# Side-chain preferences of a minibinder against a YheE family protein

A tyrosine near the end of a helix marks the site considered here on the target, a YheE family protein from Bacillales. Leucine, histidine and glutamate side chains accompany it on the helix, and neighboring loops complete the surface. An 80-residue minibinder meets this site with its first and third helices.

Target sequence: MLTHFQWKNLYSDKGLPGWNVSFYYQKQLYRAIYHPNGTIEWTGNKPLYEEEESLKGSIHELMLYHVYDDK

Starting binder sequence: STRSKRRLVRVMVKLVKKYLKKYGIDENKDKEIKDLMEELEKLAEKYQKAEDPKELKKLEKALQGVIGGLWERVGEVAAQ

The two are predicted to dock like this:
Amino acid sequence: MLTHFQWKNLYSDKGLPGWNVSFYYQKQLYRAIYHPNGTIEWTGNKPLYEEEESLKGSIHELMLYHVYDDK
Amino acid sequence: STRSKRRLVRVMVKLVKKYLKKYGIDENKDKEIKDLMEELEKLAEKYQKAEDPKELKKLEKALQGVIGGLWERVGEVAAQ
Repeated sequence: MLTHFQWKNLYSDKGLPGWNVSFYYQKQLYRAIYHPNGTIEWTGNKPLYEEEESLKGSIHELMLYHVYDDK
Repeated sequence: STRSKRRLVRVMVKLVKKYLKKYGIDENKDKEIKDLMEELEKLAEKYQKAEDPKELKKLEKALQGVIGGLWERVGEVAAQ
């Protein structure tokens, strides 16, 4: 379960998509860039190979809910 | 999940169209944007209907490329 999910637009002046995101998972802090094309680039701790796709899926759903949905 | 990714693709298409309108970009006057938008619509439709995991993976990569190219070009035009 991801907790304390945060996002900050990379290009706030232009309003273009692209975000720095952060969250805790299993008491570890993860940071990533959520790119305009929907890809995710880890900029801090990298998740275990086995967990990466599940974490990316959770990030997508959080971005859909908080950032993309109905806006 | 595949459901979440399909929704993301639909939202991404809607968002690009919204930003073209926001910046007053006429896609009929920008060959690159017109071509990329046509490809995006085609790929997005295929992605909603495909069931084969290998095909979904190929479409996902193609979508990433087209969407990335679109945002790059939109950003260039918006900076003019």

All structures are modeled, and the effects on binding are estimates that have not been tested by experiment. Each mutant is compared with the parent sequence, meaning the best design up to that point, and every swap is in the binder.

## Helix 1 and the target's asparagine loop

The first mutant combines two swaps on helix 1, L8M/Y19L. Binder L8 rests against target H60, L64 and Y68, while binder Y19 lies over target G15 and L16 and hydrogen-bonds to the G15 backbone. For this mutant, the interface is predicted to be far weaker. No reliable bound arrangement emerges. Leucine cannot supply the tyrosine's hydrogen bond, and methionine is more flexible than leucine, so either swap could be responsible.

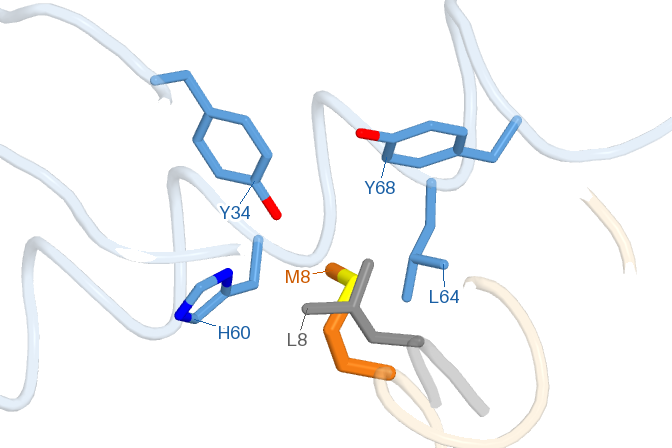
The L8M swap beside target Y34, H60, L64 and Y68, with the old side chain in gray, the new one in orange and target residues in blue. Throughout, dashed lines are the polar contacts of just the one model drawn; the description keeps to bonds found in a majority of the models.

G68T adds a side chain on helix 3, where the binder's glycine only grazes target N37. The G68T form is expected to grip the target about as tightly as the parent sequence. The threonine hydrogen-bonds to N37, but this bond may merely replace those that both groups make with water. The swap is not kept.

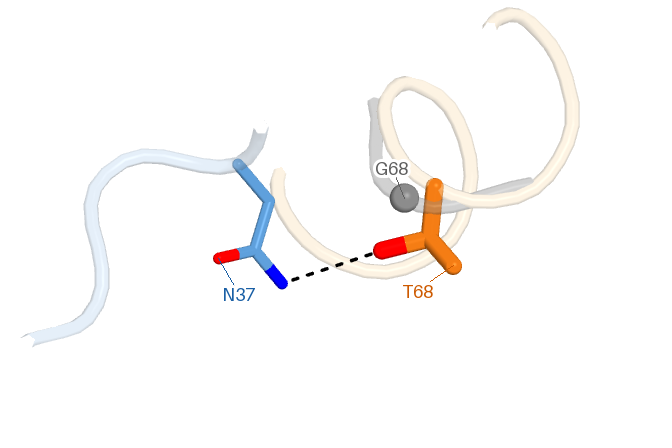
The G68T swap next to target N37.

M12W enlarges a helix 1 residue that leans on target Y68. One would expect this mutant to bind about as tightly as the parent sequence. The tryptophan settles against target N37, and binder Y23 gains packing against target K14. However, binder L8 loses target H60, binder L15 loses target P17, and binder Q64 loses its backbone hydrogen bond with N37. These changes plausibly cancel, and methionine stays.

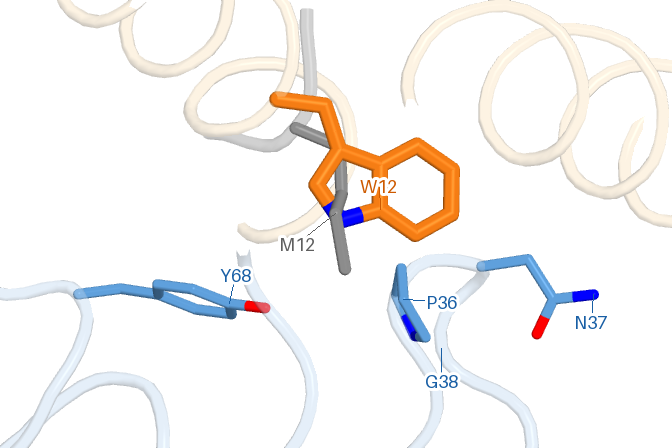
The M12W swap with target P36, N37, G38 and Y68.

Q64N shortens a helix 3 glutamine that touches target T39 and shares a backbone hydrogen bond with target N37. Modeling suggests that, upon Q64N, the binder loses a great deal of affinity. It can no longer be placed on the target with confidence. Because the amide group is preserved, the glutamine's extra reach probably matters.

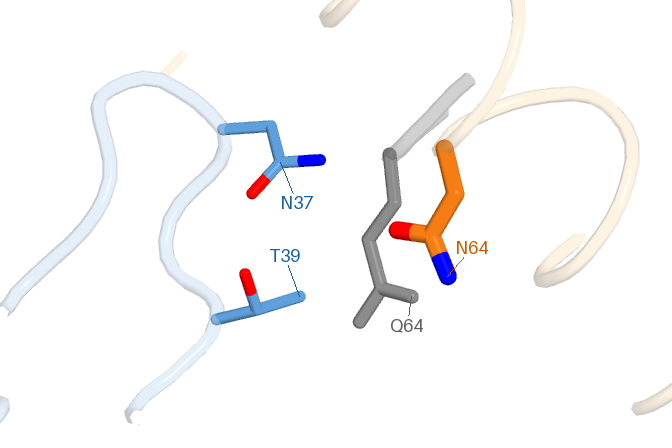
The Q64N swap near target N37 and T39.

Q64Y puts an aromatic ring in place of the same glutamine, beside target N37 and T39. This mutant is predicted to bind less avidly than the parent sequence. Its placement is also uncertain, although the penalty is smaller than for asparagine. The two results suggest that neither a short amide nor a rigid ring reproduces the fit of glutamine.

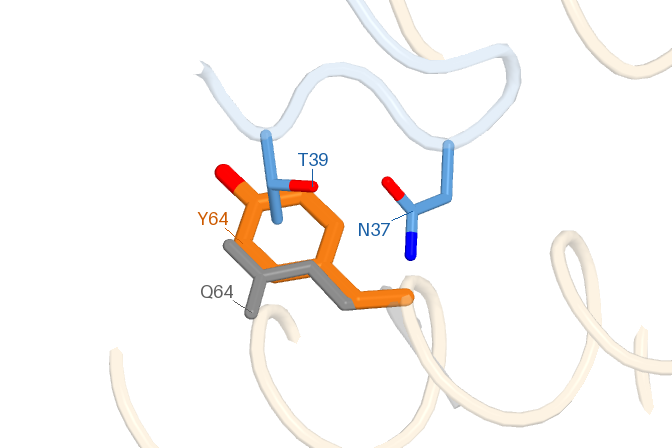
The Q64Y swap near target N37 and T39.

## The lysines of helix 1

K22R exchanges one basic residue for another where the binder brushes target K14. Following K22R, the complex is predicted to be about equally stable. The arginine makes no lasting contact with the target, as suits a peripheral position whose charge is unchanged. The starting design remains the parent sequence.

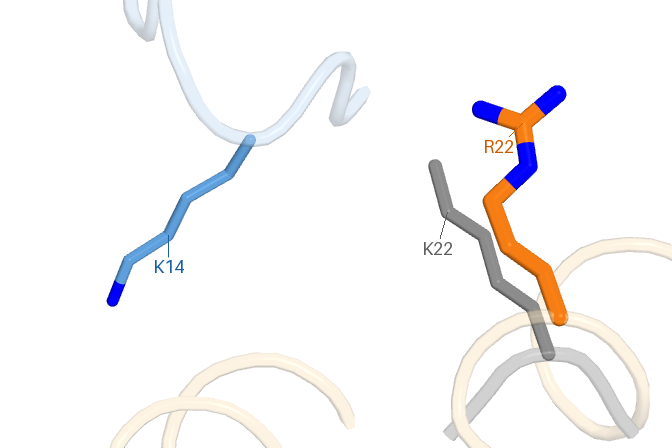
The K22R swap and target K14.

K18D reverses the charge of a binder lysine in marginal contact with the target's terminal K71. For the K18D mutant, computed binding at the interface is far stronger. The aspartate itself has no steady partner on the target. Binder Y19 moves its hydrogen bond from the backbone of target G15 to that of target K14, binder Y23 loses its bond to that K14 backbone, and binder M12 leaves target Y68.

These contacts do not readily explain the gain. Relief of repulsion, either from target K71 or among the lysines of helix 1, is one possibility. K18D is carried forward into the parent sequence.

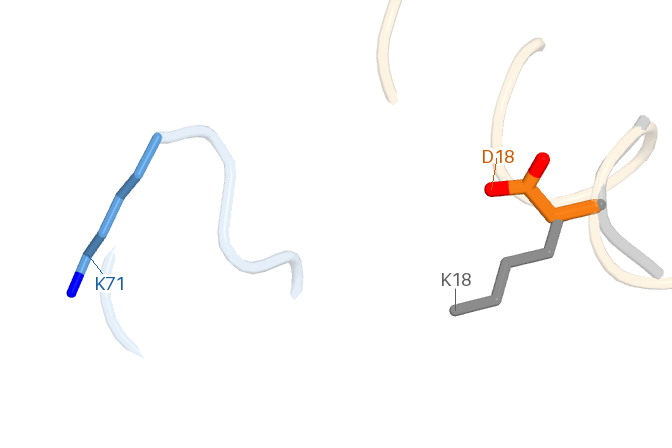
The K18D swap and target K71.

## The target helix and its flanking loops

L8V trims the binder leucine that sits against target H60, L64 and Y68. The L8V form is predicted to grip the target less tightly. Valine still meets H60 and L64 but no longer Y68, and binder L15 parts from target P17. Hydrophobic character alone seems insufficient when the side chain cannot span this patch.

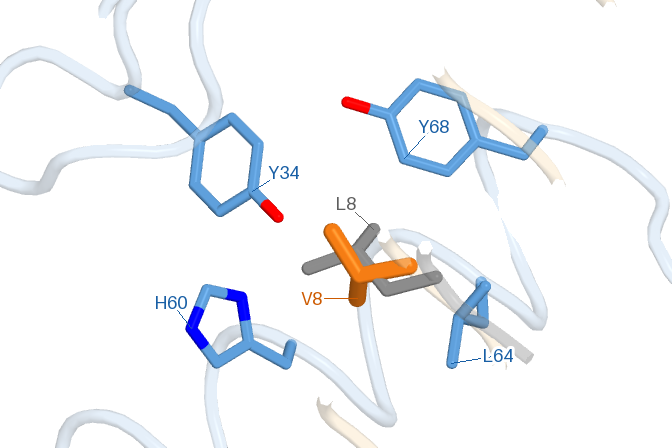
The L8V swap among target Y34, H60, L64 and Y68.

R7Y/I67G alters both contacting helices. In the parent sequence, binder R7 forms a salt bridge with target D70 and binder I67 lies against target N37. This mutant would be expected to bind far more weakly. The model yields no dependable complex. Tyrosine forfeits the charge pair, while glycine removes packing and may loosen helix 3, but the two effects cannot be separated.

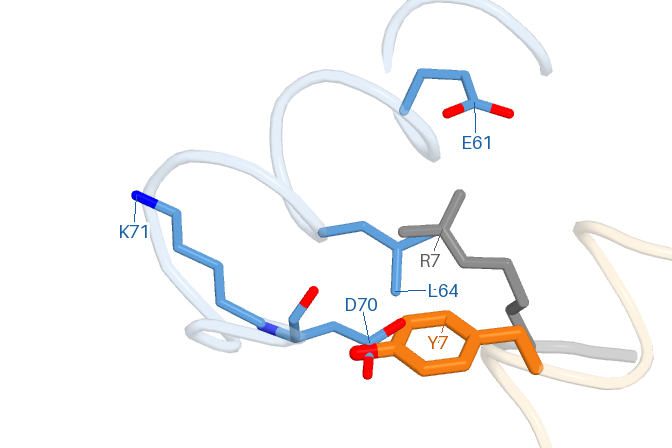
The R7Y swap, with the mutant laid onto the earlier design's pose, beside target E61, L64, D70 and K71.

R7K/I67F changes the same binder residues, the partners of target D70 and N37. Modeling suggests that the binder roughly retains its affinity. The lysine lies along target L64 and pairs with target D69, the phenylalanine maintains contact with N37, and binder Y23 regains its hydrogen bond to the target K14 backbone. Keeping a positive charge and a bulky nonpolar group together appears sufficient, but neither swap is adopted.

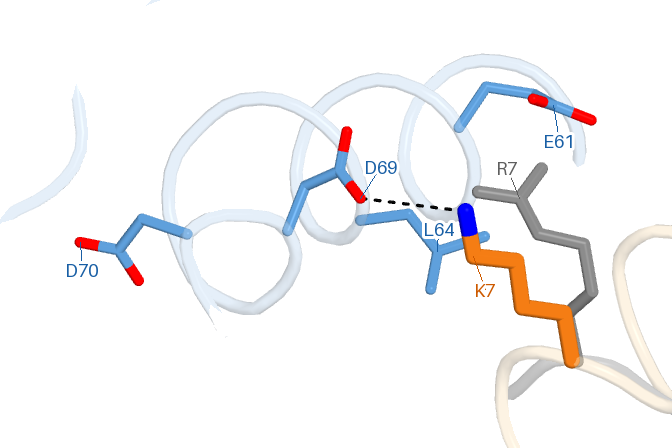
The R7K swap with target E61, L64, D69 and D70.

G75Y places a ring on helix 3 where the binder's glycine scarcely reaches target L16. The G75Y mutant is expected to bind less avidly than the parent sequence. The tyrosine does make contact with target K14 and L16, so lost packing does not account for the result. Its bulk may hinder the seating of this loop.

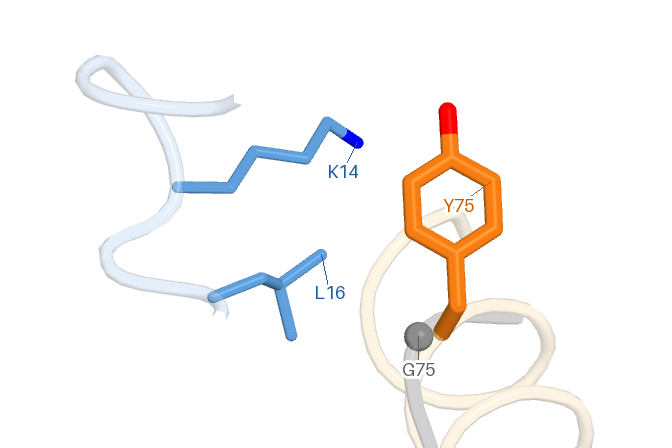
The G75Y swap beside target K14 and L16.

L8S substitutes a small polar residue for the binder leucine facing target H60, L64 and Y68. Following L8S, the complex is predicted to be much less stable. Serine only skims H60 and L64, and a new contact between binder M12 and target G38 does not compensate. The nonpolar patch is probably left even less covered than with valine.

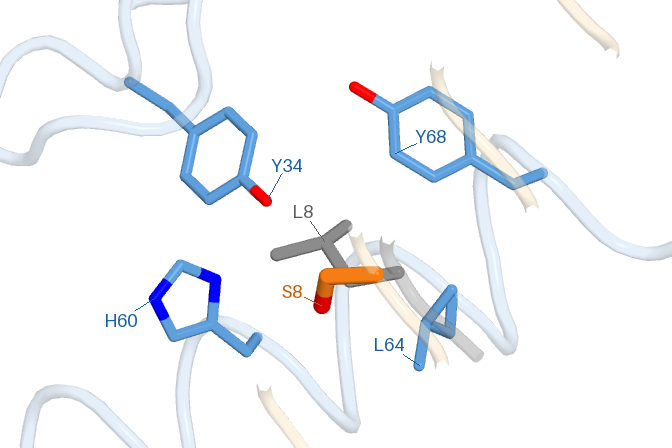
The L8S swap among target Y34, H60, L64 and Y68.

V11Y enlarges the binder valine one helical turn away, which touches target L64, Y68 and D70. For this mutant, the modeled interface is weaker. Tyrosine keeps L64 and Y68 but loses D70, and the salt bridge from binder R7 to D70 also disappears. The ring may crowd the target's acidic tail away from the arginine.

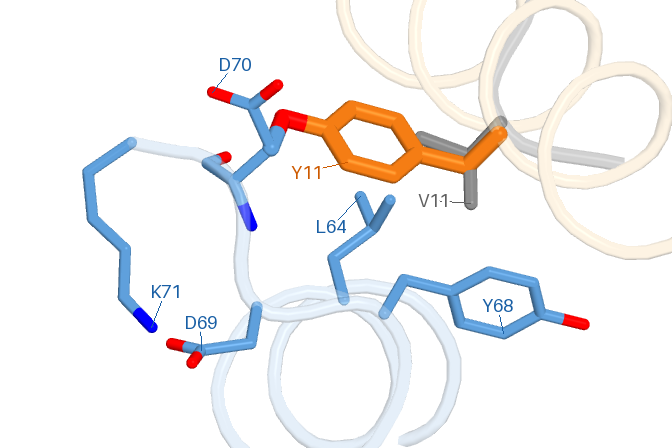
The V11Y swap with target L64, Y68, D69, D70 and K71.

W71I replaces the helix 3 tryptophan that covers target L16, P17 and P36. The W71I form is expected to grip the target far less tightly. No well-defined binding mode is found. The broad indole ring bridges two target loops, and isoleucine is probably too small to do the same.

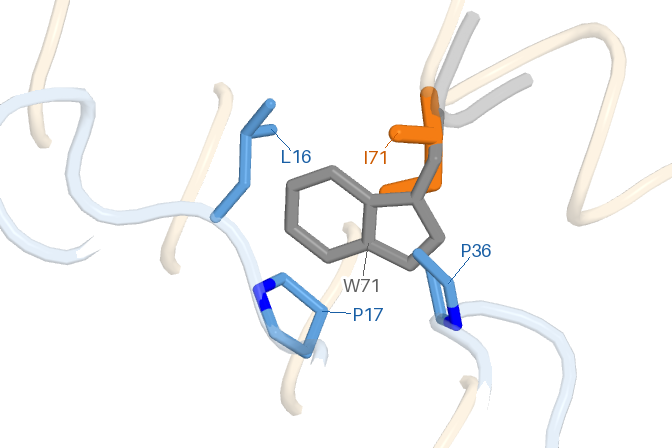
The W71I swap beside target L16, P17 and P36.

V11A shrinks the binder valine that contacts target L64, Y68 and D70. Compared with the parent sequence, this mutant is expected to bind more tightly. Alanine touches only Y68, and binder M12 recovers its own contact with that ring. Taken with V11Y, this suggests that a small residue lets helix 1 settle more comfortably against the target. V11A joins K18D in the parent sequence.

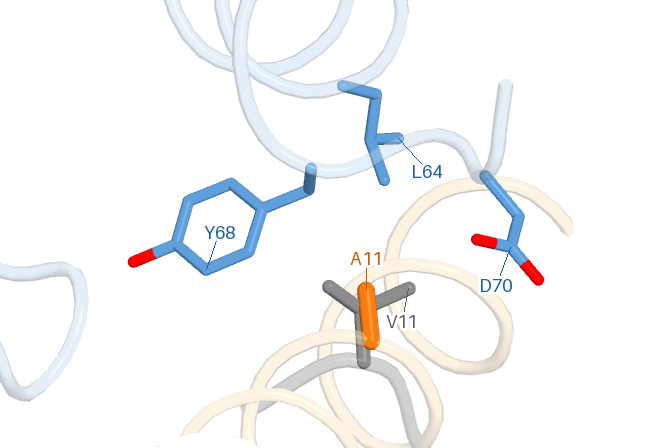
The V11A swap with target L64, Y68 and D70.

## Along helix 1 and across to helix 3

M12L/Y23L introduces two leucines. Binder M12 now rests on target N37 and Y68, while binder Y23 lightly contacts target K14 and G15. Modeling suggests that, upon these swaps, the binder loses much of its affinity. Its position on the target becomes uncertain. A branched side chain may fit poorly in methionine's place, or the tyrosine's occasional backbone hydrogen bond may matter, but neither swap is examined alone.

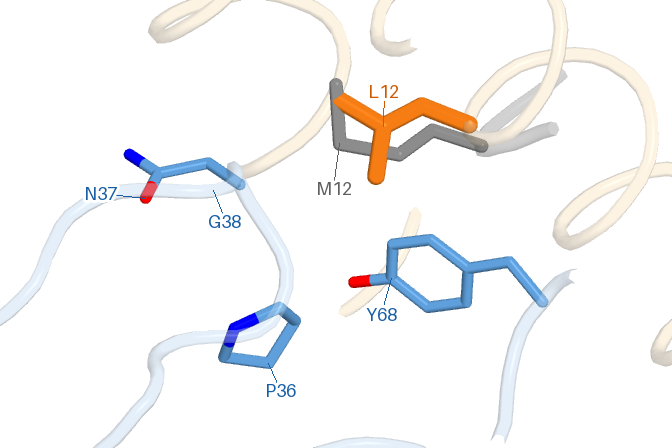
The M12L swap with target P36, N37, G38 and Y68.

S4T/G68L changes the binder serine that hydrogen-bonds to target E61 and the binder glycine at the fringe of target N37. This mutant is predicted to bind more avidly than the parent sequence. Threonine preserves the hydrogen bond and adds packing against E61, whereas leucine still only grazes N37. The gain could reflect the added methyl group, a steadier helix 3 once glycine is replaced, or both. The two swaps are carried forward together.

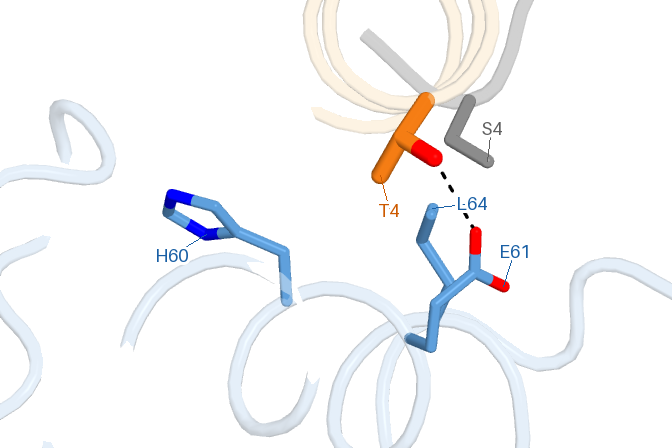
The S4T swap near target H60, E61 and L64.

L8E puts a negative charge where the binder leucine meets target H60, L64 and Y68. Following L8E, the complex is computed to be far less stable. Glutamate hydrogen-bonds to target Y34 and H60 and lies against H60 and Y68, but leaves L64. Binder R7 loses a salt bridge to target E61, and binder Y23 loses its bond to the target K14 backbone. The new hydrogen bonds probably cannot repay the cost of removing a carboxylate from water, and leucine stays.

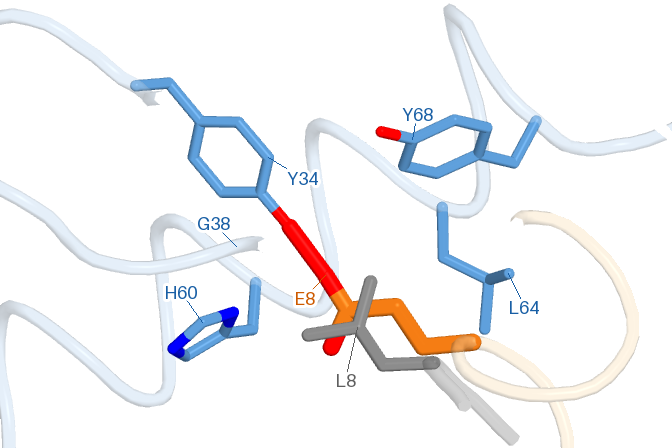
The L8E swap among target Y34, G38, H60, L64 and Y68.

## The whole interface

The best design overall is S4T/V11A/K18D/G68L. Its interface is modeled with confidence, and it is predicted to bind far better than the starting design.

Final binder sequence: STRTKRRLVRAMVKLVKDYLKKYGIDENKDKEIKDLMEELEKLAEKYQKAEDPKELKKLEKALQGVILGLWERVGEVAAQ

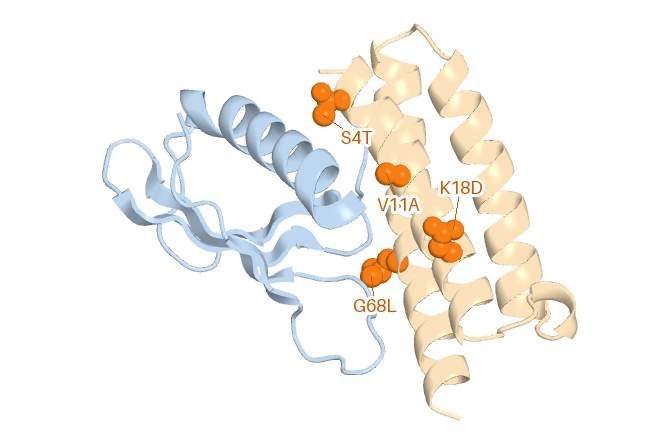
The final complex, with the target in pale blue, the binder in pale orange and the side chains that differ from the start as orange spheres.

Against the target helix, the predictions favor leucine at binder position 8, spanning target H60, L64 and Y68, and a small alanine at position 11, with binder M12 and L15 also gathered around Y68. A positive side chain at binder position 7 complements the target's nearby acids, and a small hydroxyl-bearing residue at position 4 hydrogen-bonds to target E61. Threonine is favored there in combination with leucine at binder position 68.

Against the loops, the predictions favor tryptophan at binder position 71 over target L16, P17 and P36, and glutamine at position 64 beside target N37 and T39. The best design also keeps a bulky nonpolar residue at binder position 67 and tyrosines at 19 and 23 that reach the target K14 backbone. At binder position 18, aspartate is strongly preferred to lysine despite making no steady contact.

The predictions disfavor shorter or polar residues at binder position 8, large rings at 11 or 75, asparagine or tyrosine at 64, and a smaller aliphatic residue at 71. On this target they reward a well-matched side-chain size more consistently than an added hydrogen bond.